User: How does a binder grip a surface that mixes greasy rings, charged side chains and exposed backbone? That is the problem posed by 2-C-methyl-D-erythritol 2,4-cyclodiphosphate synthase from Chlamydia trachomatis serovar D.

Target: MTEIPSSFVLPDPEWIYRVGIGQDSHRFLPDEDPKPCILGGIIFENTPGFEANSDGDVVFHAICNAFSSVTHKGILGGLADELLKTKGITDSVVYLQEAVASLKPTQRVSHLAITIEGKRPKLLPQLPSMRKRIAEVLHIPLDSINITATSGEGLTAMGQGYGVQCFCVLTIMEYCRY

Starting 88-residue minibinder: GKEEIKEDFLFILTAIAPTLEDAKAIFRKSAKLVEELLKNKGLSEEEIDAKIRKLVDEIAEEYGLAGQSKDMLLNAIKEFYENMKKAQ

Co-folded model of the target and the binder:
């Protein structure tokens, strides 16, 4: 078992790129609800949480959906529902860790581009902390994550303060021998 | 077949290791552990996972692997184990 295969010839490998996109959005609970507002793994004071079975982290959920669009493996919905039902897990970092674990051994994350639309909470002061938290979970450099935030001029329900929406574009590198 | 599984695993290691010689050294260490795991039918899944993670930590320290390279190594050894197990 431990011998190098005698027929092994170093292939002429290449890294190919695959692109995924993910979206999520959640409605705010009433202002008096004590559930915390969590986005990108960061707790925001003075803002109600989201109507969701989980902690409602729209940013982590959008990232999970971006992984699923590349891997074809459902994390939100199926796996997340099962984790809630059998283990009582509502922490979205667990969902994101499962998304990372779903990559093939020949795959790695190249870049994340994230945009968040909402009127509240005030996102700009916390964007560096969100990038740091996401980089820690994904084991990637900060330079591989960009986050933008907008109210969208108040043109949408999210920009009017009813909820938050996030899109994530993900690039995956895959090591291939073609 | 078993030889194809080994070739696929070594190929993945060439993406992870600093040099081809390092990939071959990592292959030998990994294959030794996998052989031992397959012979010991009394190990739980948790015990197998712990032994694989311990080897990954040792290899990562020795060869300077961090971040996603370490993650890829863990996933590659787990896949190698599962594929060799199915081929028994």
């Amino acid at each position: 078992m431990t011998e190098i295969p005698s027929s092994f010839v170093l292939p002429d490998p290449e890294w190919i790129y695959r692109v995924g996109i993910g979206q999520d959005s959640h409605r705010f609970l009433p202002d008096e609800d004590p559930k915390p507002c969590i986005l990108g793994g960061i707790i925001f004071e003075n803002t109600p949480g989201f109507e969701a079975n989980s902690d409602g982290d729209v940013v982590f959920h959008a990232i999970c959906n971006a992984f699923s669009s590349v891997t074809h493996k459902g994390i939100l919905g199926g796996l997340a529902d099962e984790l809630l039902k059998t283990k009582g897990i509502t922490d979205s970092v667990v969902y994101l860790q499962e998304a990372v674990a779903s990559l093939k051994p020949t795959q790695r994350v190249s870049h994340l581009a994230i945009t968040i639309e909402g009127k509240r909470p005030k996102l700009l002061p916390q964007l560096p902390s969100m990038r740091k938290r996401i980089a820690e979970v994904l084991h990637i450099p900060l330079d591989s994550i960009n986050i933008t935030a907008t109210s969208g001029e108040g043109l949408t329900a999210m920009g009017q303060g009813y909820g938050v929406q996030c899109f994530c574009v993900l690039t995956i590198m895959e090591y291939c021998r073609y | 077949g078993k030889e194809e599984i080994k070739e696929d695993f070594l190929f993945i290691l060439t993406a992870i290791a600093p040099t081809l010689e390092d990939a071959k050294a990592i292959f030998r260490k990994s294959a030794k552990l996998v052989e031992e795991l397959l012979k010991n039918k009394g190990l739980s899944e948790e015990e197998i996972d712990a032994k694989i993670r311990k080897l990954v930590d040792e290899i990562a320290e020795e060869y300077g692997l961090a971040g996603q390279s370490k993650d890829m190594l863990l996933n590659a050894i787990k896949e190698f184990y599962e594929n060799m197990k199915k081929a028994q």

Model: It must cover nonpolar patches while giving buried polar groups a partner. All structures and binding effects discussed here are computed, not measured. Each step is compared with the reference, the best design so far.

User: Binder K6, in helix 1, touches target P5; M72, in helix 4, lies against target T106 and R108. Is K6M/M72R deleterious to binding?

Model: Yes, it is predicted to be deleterious. M6 shifts to target M1, and R72 to target L103 and P105. Arginine may be avoiding the target's positive R108, though either mutation could be responsible.

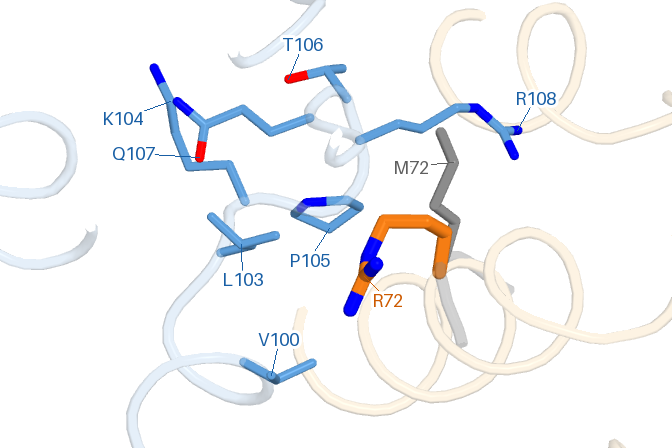
M72R beside target L103, P105 and R108, with the old side chain gray, the new orange and the target blue. Dashes in these pictures mark polar contacts in a single prediction; some don't hold up in repeat predictions, and the text doesn't count them.

User: Binder F11, in helix 1, nestles among target P11, P13 and Y175 through R177; K32, in helix 2, grazes target T2. Does F11W/K32T gain affinity?

Model: No, predicted affinity falls. W11 trades target P13 for T106, while T32 stays peripheral. The larger ring may fit this patch less well.

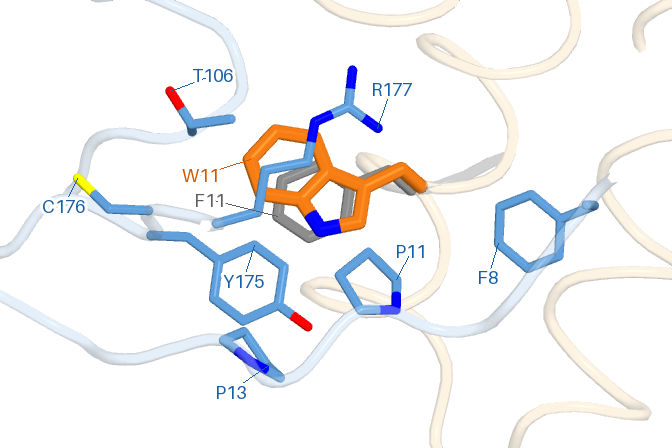
F11W among target P11, P13, T106 and Y175.

User: Binder R28, in helix 2, rests on target I4, and M72 on target T106 and R108. Weaker or stronger with R28Y/M72F?

Model: Much weaker in the prediction. No reliable bound arrangement emerges, so contacts cannot explain why.

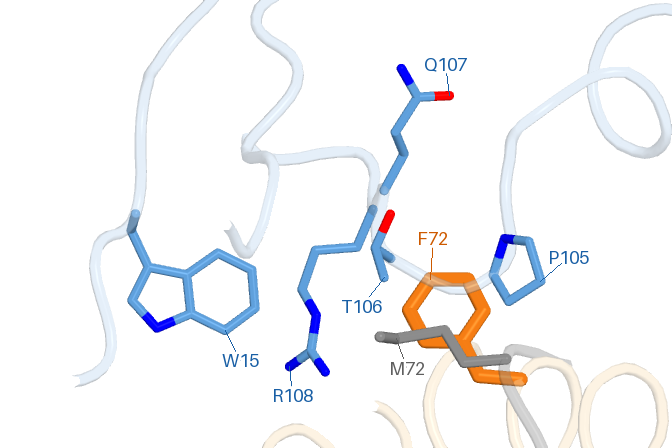
M72F near target T106 and R108.

User: Binder A31, in helix 2, meets target M1 and T2; E79, in helix 4, meets target P105. Is A31V/E79W deleterious?

Model: No, it is predicted to be advantageous and becomes the reference. V31 keeps target T2, and W79 covers target P105. Aromatic rings pair well with proline, a plausible benefit, but valine may contribute too.

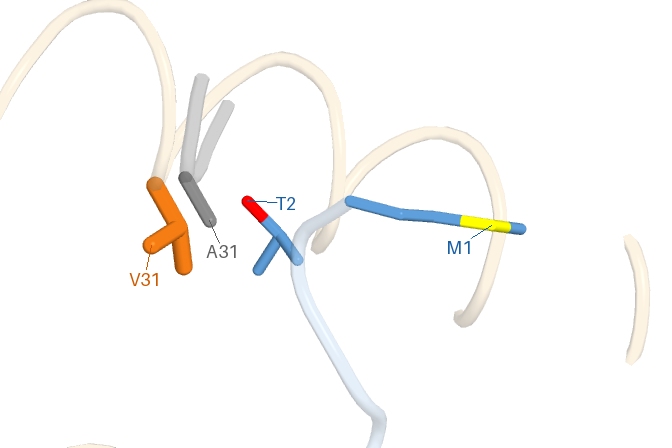
A31V beside target M1 and T2.

User: In binder helix 4, M72 contacts target T106 and R108, and N75 target P105. Does M72R/N75R gain affinity?

Model: No, computed affinity drops sharply. Both arginines hydrogen-bond to target backbone, but R72 sits near target R108, suggesting repulsion. Binder F11 and T14 also lose contacts.

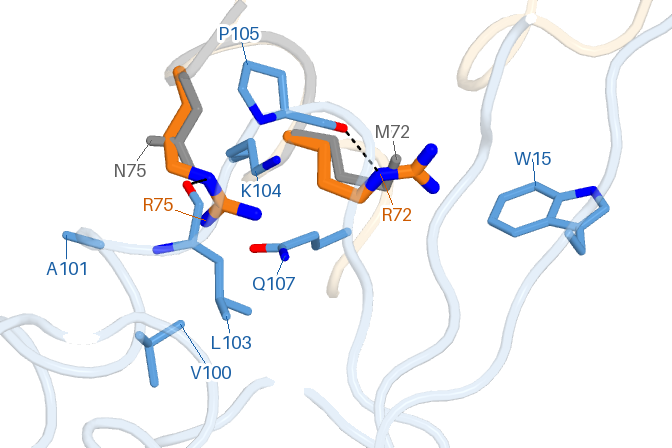
M72R/N75R near target A101, L103 and P105.

User: Binder V31 touches target T2, and M72 still meets target T106 and R108. Weaker or stronger with V31A/M72R?

Model: Far weaker, as modelled. A31 regains target M1, R72 reaches the backbone of target V100, and binder F11 loses target P13 and C176. Accommodating arginine may unsettle helix 1.

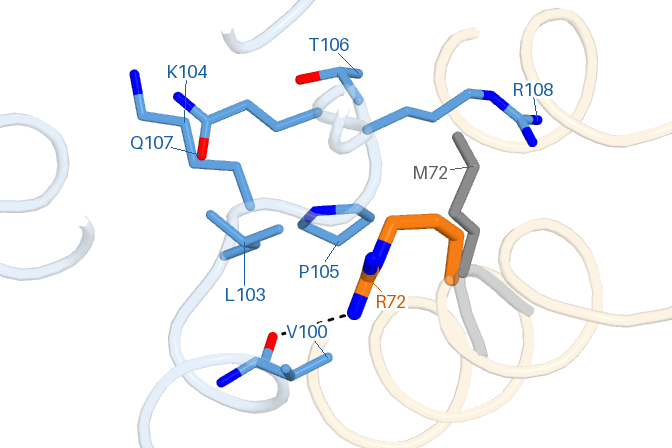
M72R with target V100, L103 and P105.

User: Binder E7, in helix 1, touches target P5 and hydrogen-bonds to target S7; loop residue G67 brushes target H139. Is E7R/G67Q deleterious?

Model: Yes, severely, by prediction. The binder has no dependable placement; reversing a charge or losing glycine's flexibility could each be costly.

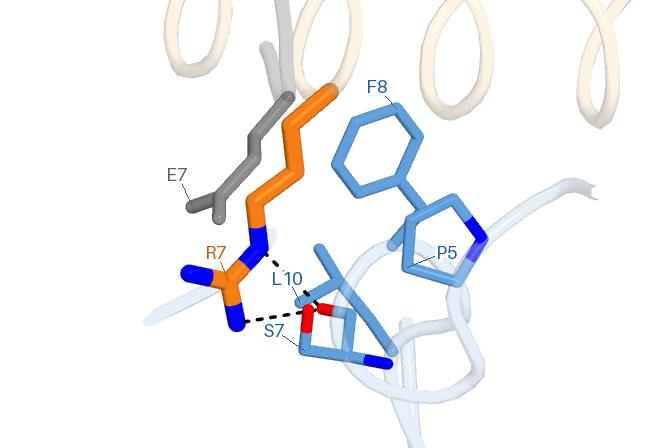
E7R near target P5, S7 and F8.

User: Binder K24, in helix 2, leans on target I4, and M72 on target T106 and R108. Does K24E/M72R gain affinity?

Model: No, expected affinity is greatly reduced. E24 keeps target I4, and R72 bonds to the backbone of target V100, K104 and Q107, but binder I12, A15 and D71 lose packing. The new hydrogen bonds apparently fail to compensate.

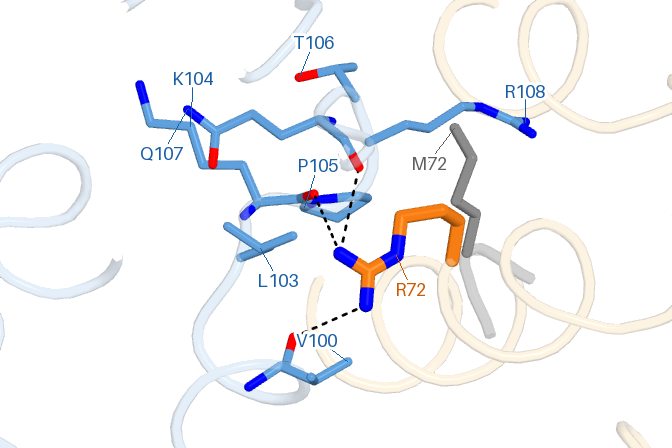
M72R with target V100, K104, Q107 and R108.

User: In binder helix 4, S69 now only skims target R108, while M72 lies against it and target T106. Weaker or stronger with S69K/M72Q?

Model: Slightly stronger in the prediction, so both carry forward. Q72 hydrogen-bonds to target R108 and the backbone of target P105 and Q107. Neutral glutamine both donates and accepts hydrogen bonds, which may offset placing the positive K69 near target R108.

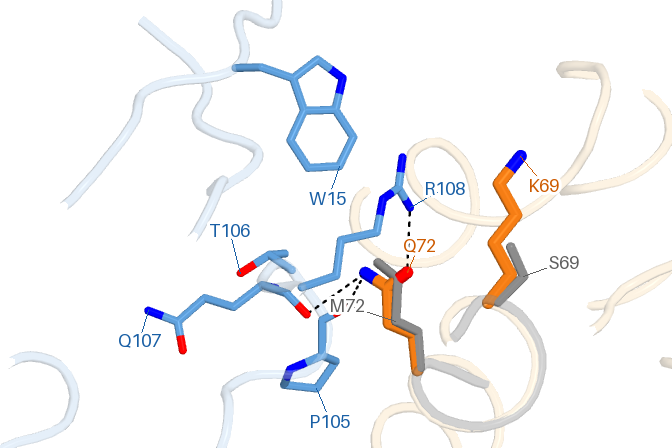
S69K/M72Q beside target P105, Q107 and R108.

User: Binder Q68, in helix 4, contacts target R108, V109 and I140, bonding to the V109 backbone; K69 sits near target R108. Is Q68L/K69Q deleterious?

Model: Yes, the predicted loss is large. The complex is too uncertain to interpret, although leucine's side chain cannot make that hydrogen bond.

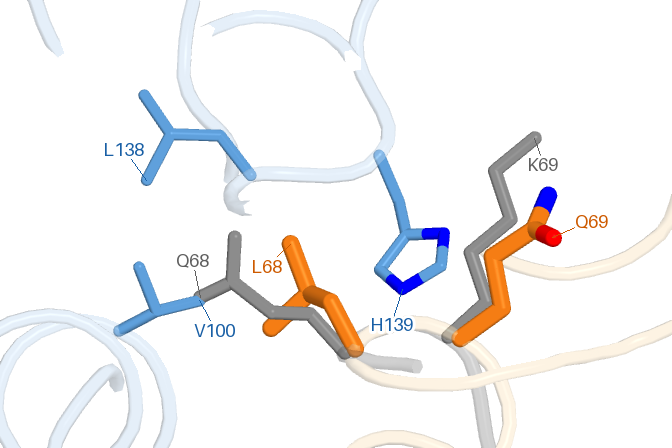
Q68L/K69Q near target V100, L138 and H139, with the old binder overlaid on the new pose.

User: Binder K24 touches target I4, and N75 target P105. Does K24I/N75W gain affinity?

Model: No, modelled affinity falls steeply. Without a trustworthy structure, the cause stays open.

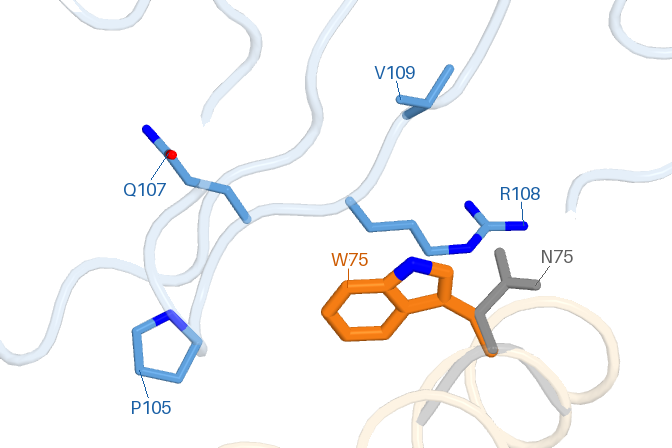
N75W near target P105, Q107 and R108, with the old binder overlaid on the new pose.

User: Binder K24 meets target I4, and G67 lies just within reach of target H139. Weaker or stronger with K24I/G67P?

Model: Predicted to be much weaker, with no settled binding geometry. Proline might strain the loop, but K24I appears in the previous loss too.

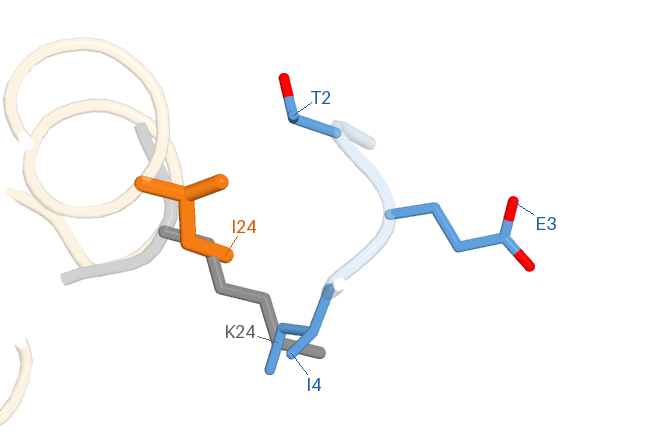
K24I beside target T2, E3 and I4.

User: In binder helix 1, K6 now grazes target P5, and L10 rests against target I4 and F8. Is K6M/L10F deleterious?

Model: Yes, deleterious by prediction. Both new side chains contact target F8, but binder E7 loses its bond to target S7, and binder F11 loses target P11. Added bulk may rearrange the target's N-terminal loop.

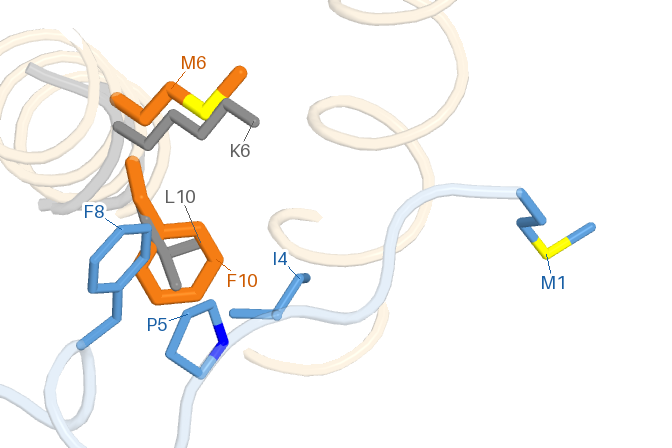
K6M/L10F with target I4, P5 and F8.

User: Binder L10 contacts target I4 and F8, and V31 target T2. Does L10F/V31A gain affinity?

Model: No, computed affinity is far lower. F10 keeps the same partners and A31 adds target M1, but binder T14 loses its bond to target Y175. Both mutations occur in other losing pairs, so either may matter.

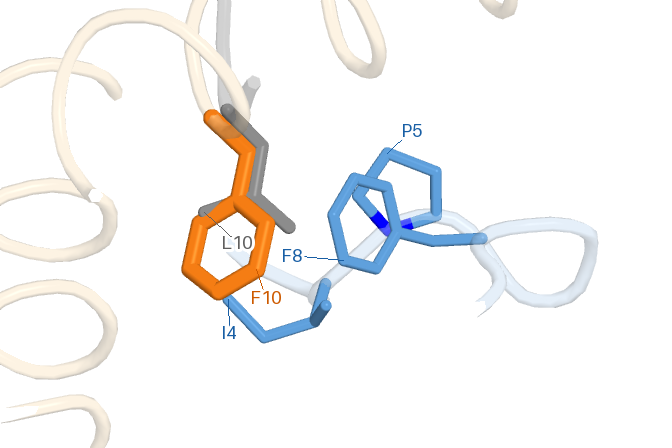
L10F beside target I4, P5 and F8.

User: Binder K32 scarcely reaches target T2, and N75 sits against target P105. Weaker or stronger with K32E/N75R?

Model: Stronger, as predicted, making this the reference. E32 stays peripheral, while R75 bonds to the backbone of target V100, L103, K104 and Q107 and lies along target A101, L103 and P105. Arginine likely suits these carbonyls, though E32 may also help. The earlier loss with N75R may reflect having binder R72 nearby instead of Q72.

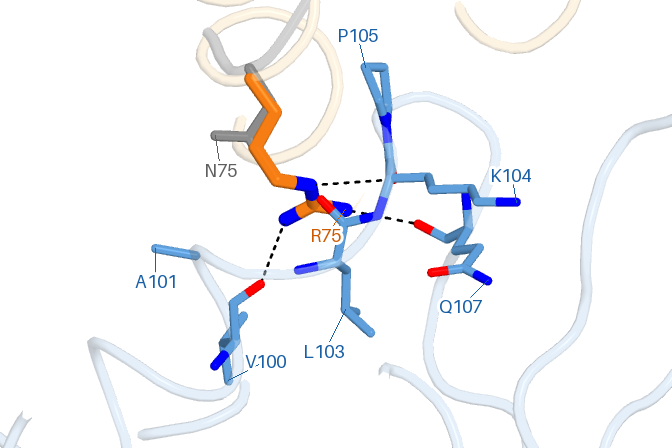
N75R among target V100, L103, K104 and Q107.

User: Which design is best overall, and what does this target want?

Model: The best carries A31V/K32E/S69K/M72Q/N75R/E79W and is predicted to bind far better than the start.

Its sequence: GKEEIKEDFLFILTAIAPTLEDAKAIFRKSVELVEELLKNKGLSEEEIDAKIRKLVDEIAEEYGLAGQKKDQLLRAIKWFYENMKKAQ

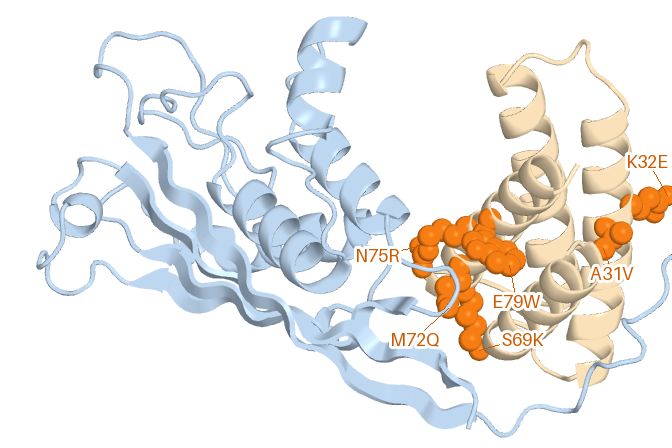
The whole final complex, target pale blue and binder pale orange, with side chains changed from the start as orange spheres.

In binder helix 1, the predictions favor keeping F11 against target P11, P13 and Y175, leucine at 10, D8's salt bridge to target R177, and the hydrogen bonds from E7 and T14. In helix 2, they favor K24, F27, R28 and V31 along the target's N-terminal loop.

In helix 4, they favor neutral amides at 68 and 72 for the target's V109 backbone and R108, arginine at 75 for backbone carbonyls when Q72 accompanies it, and tryptophan at 79 over target P105.

They disfavor designs with arginine or phenylalanine at binder position 72, bulkier side chains at 10 or 11, or replacements for E7, K24, G67 or Q68. Because every step pairs mutations, each single-position preference remains an inference.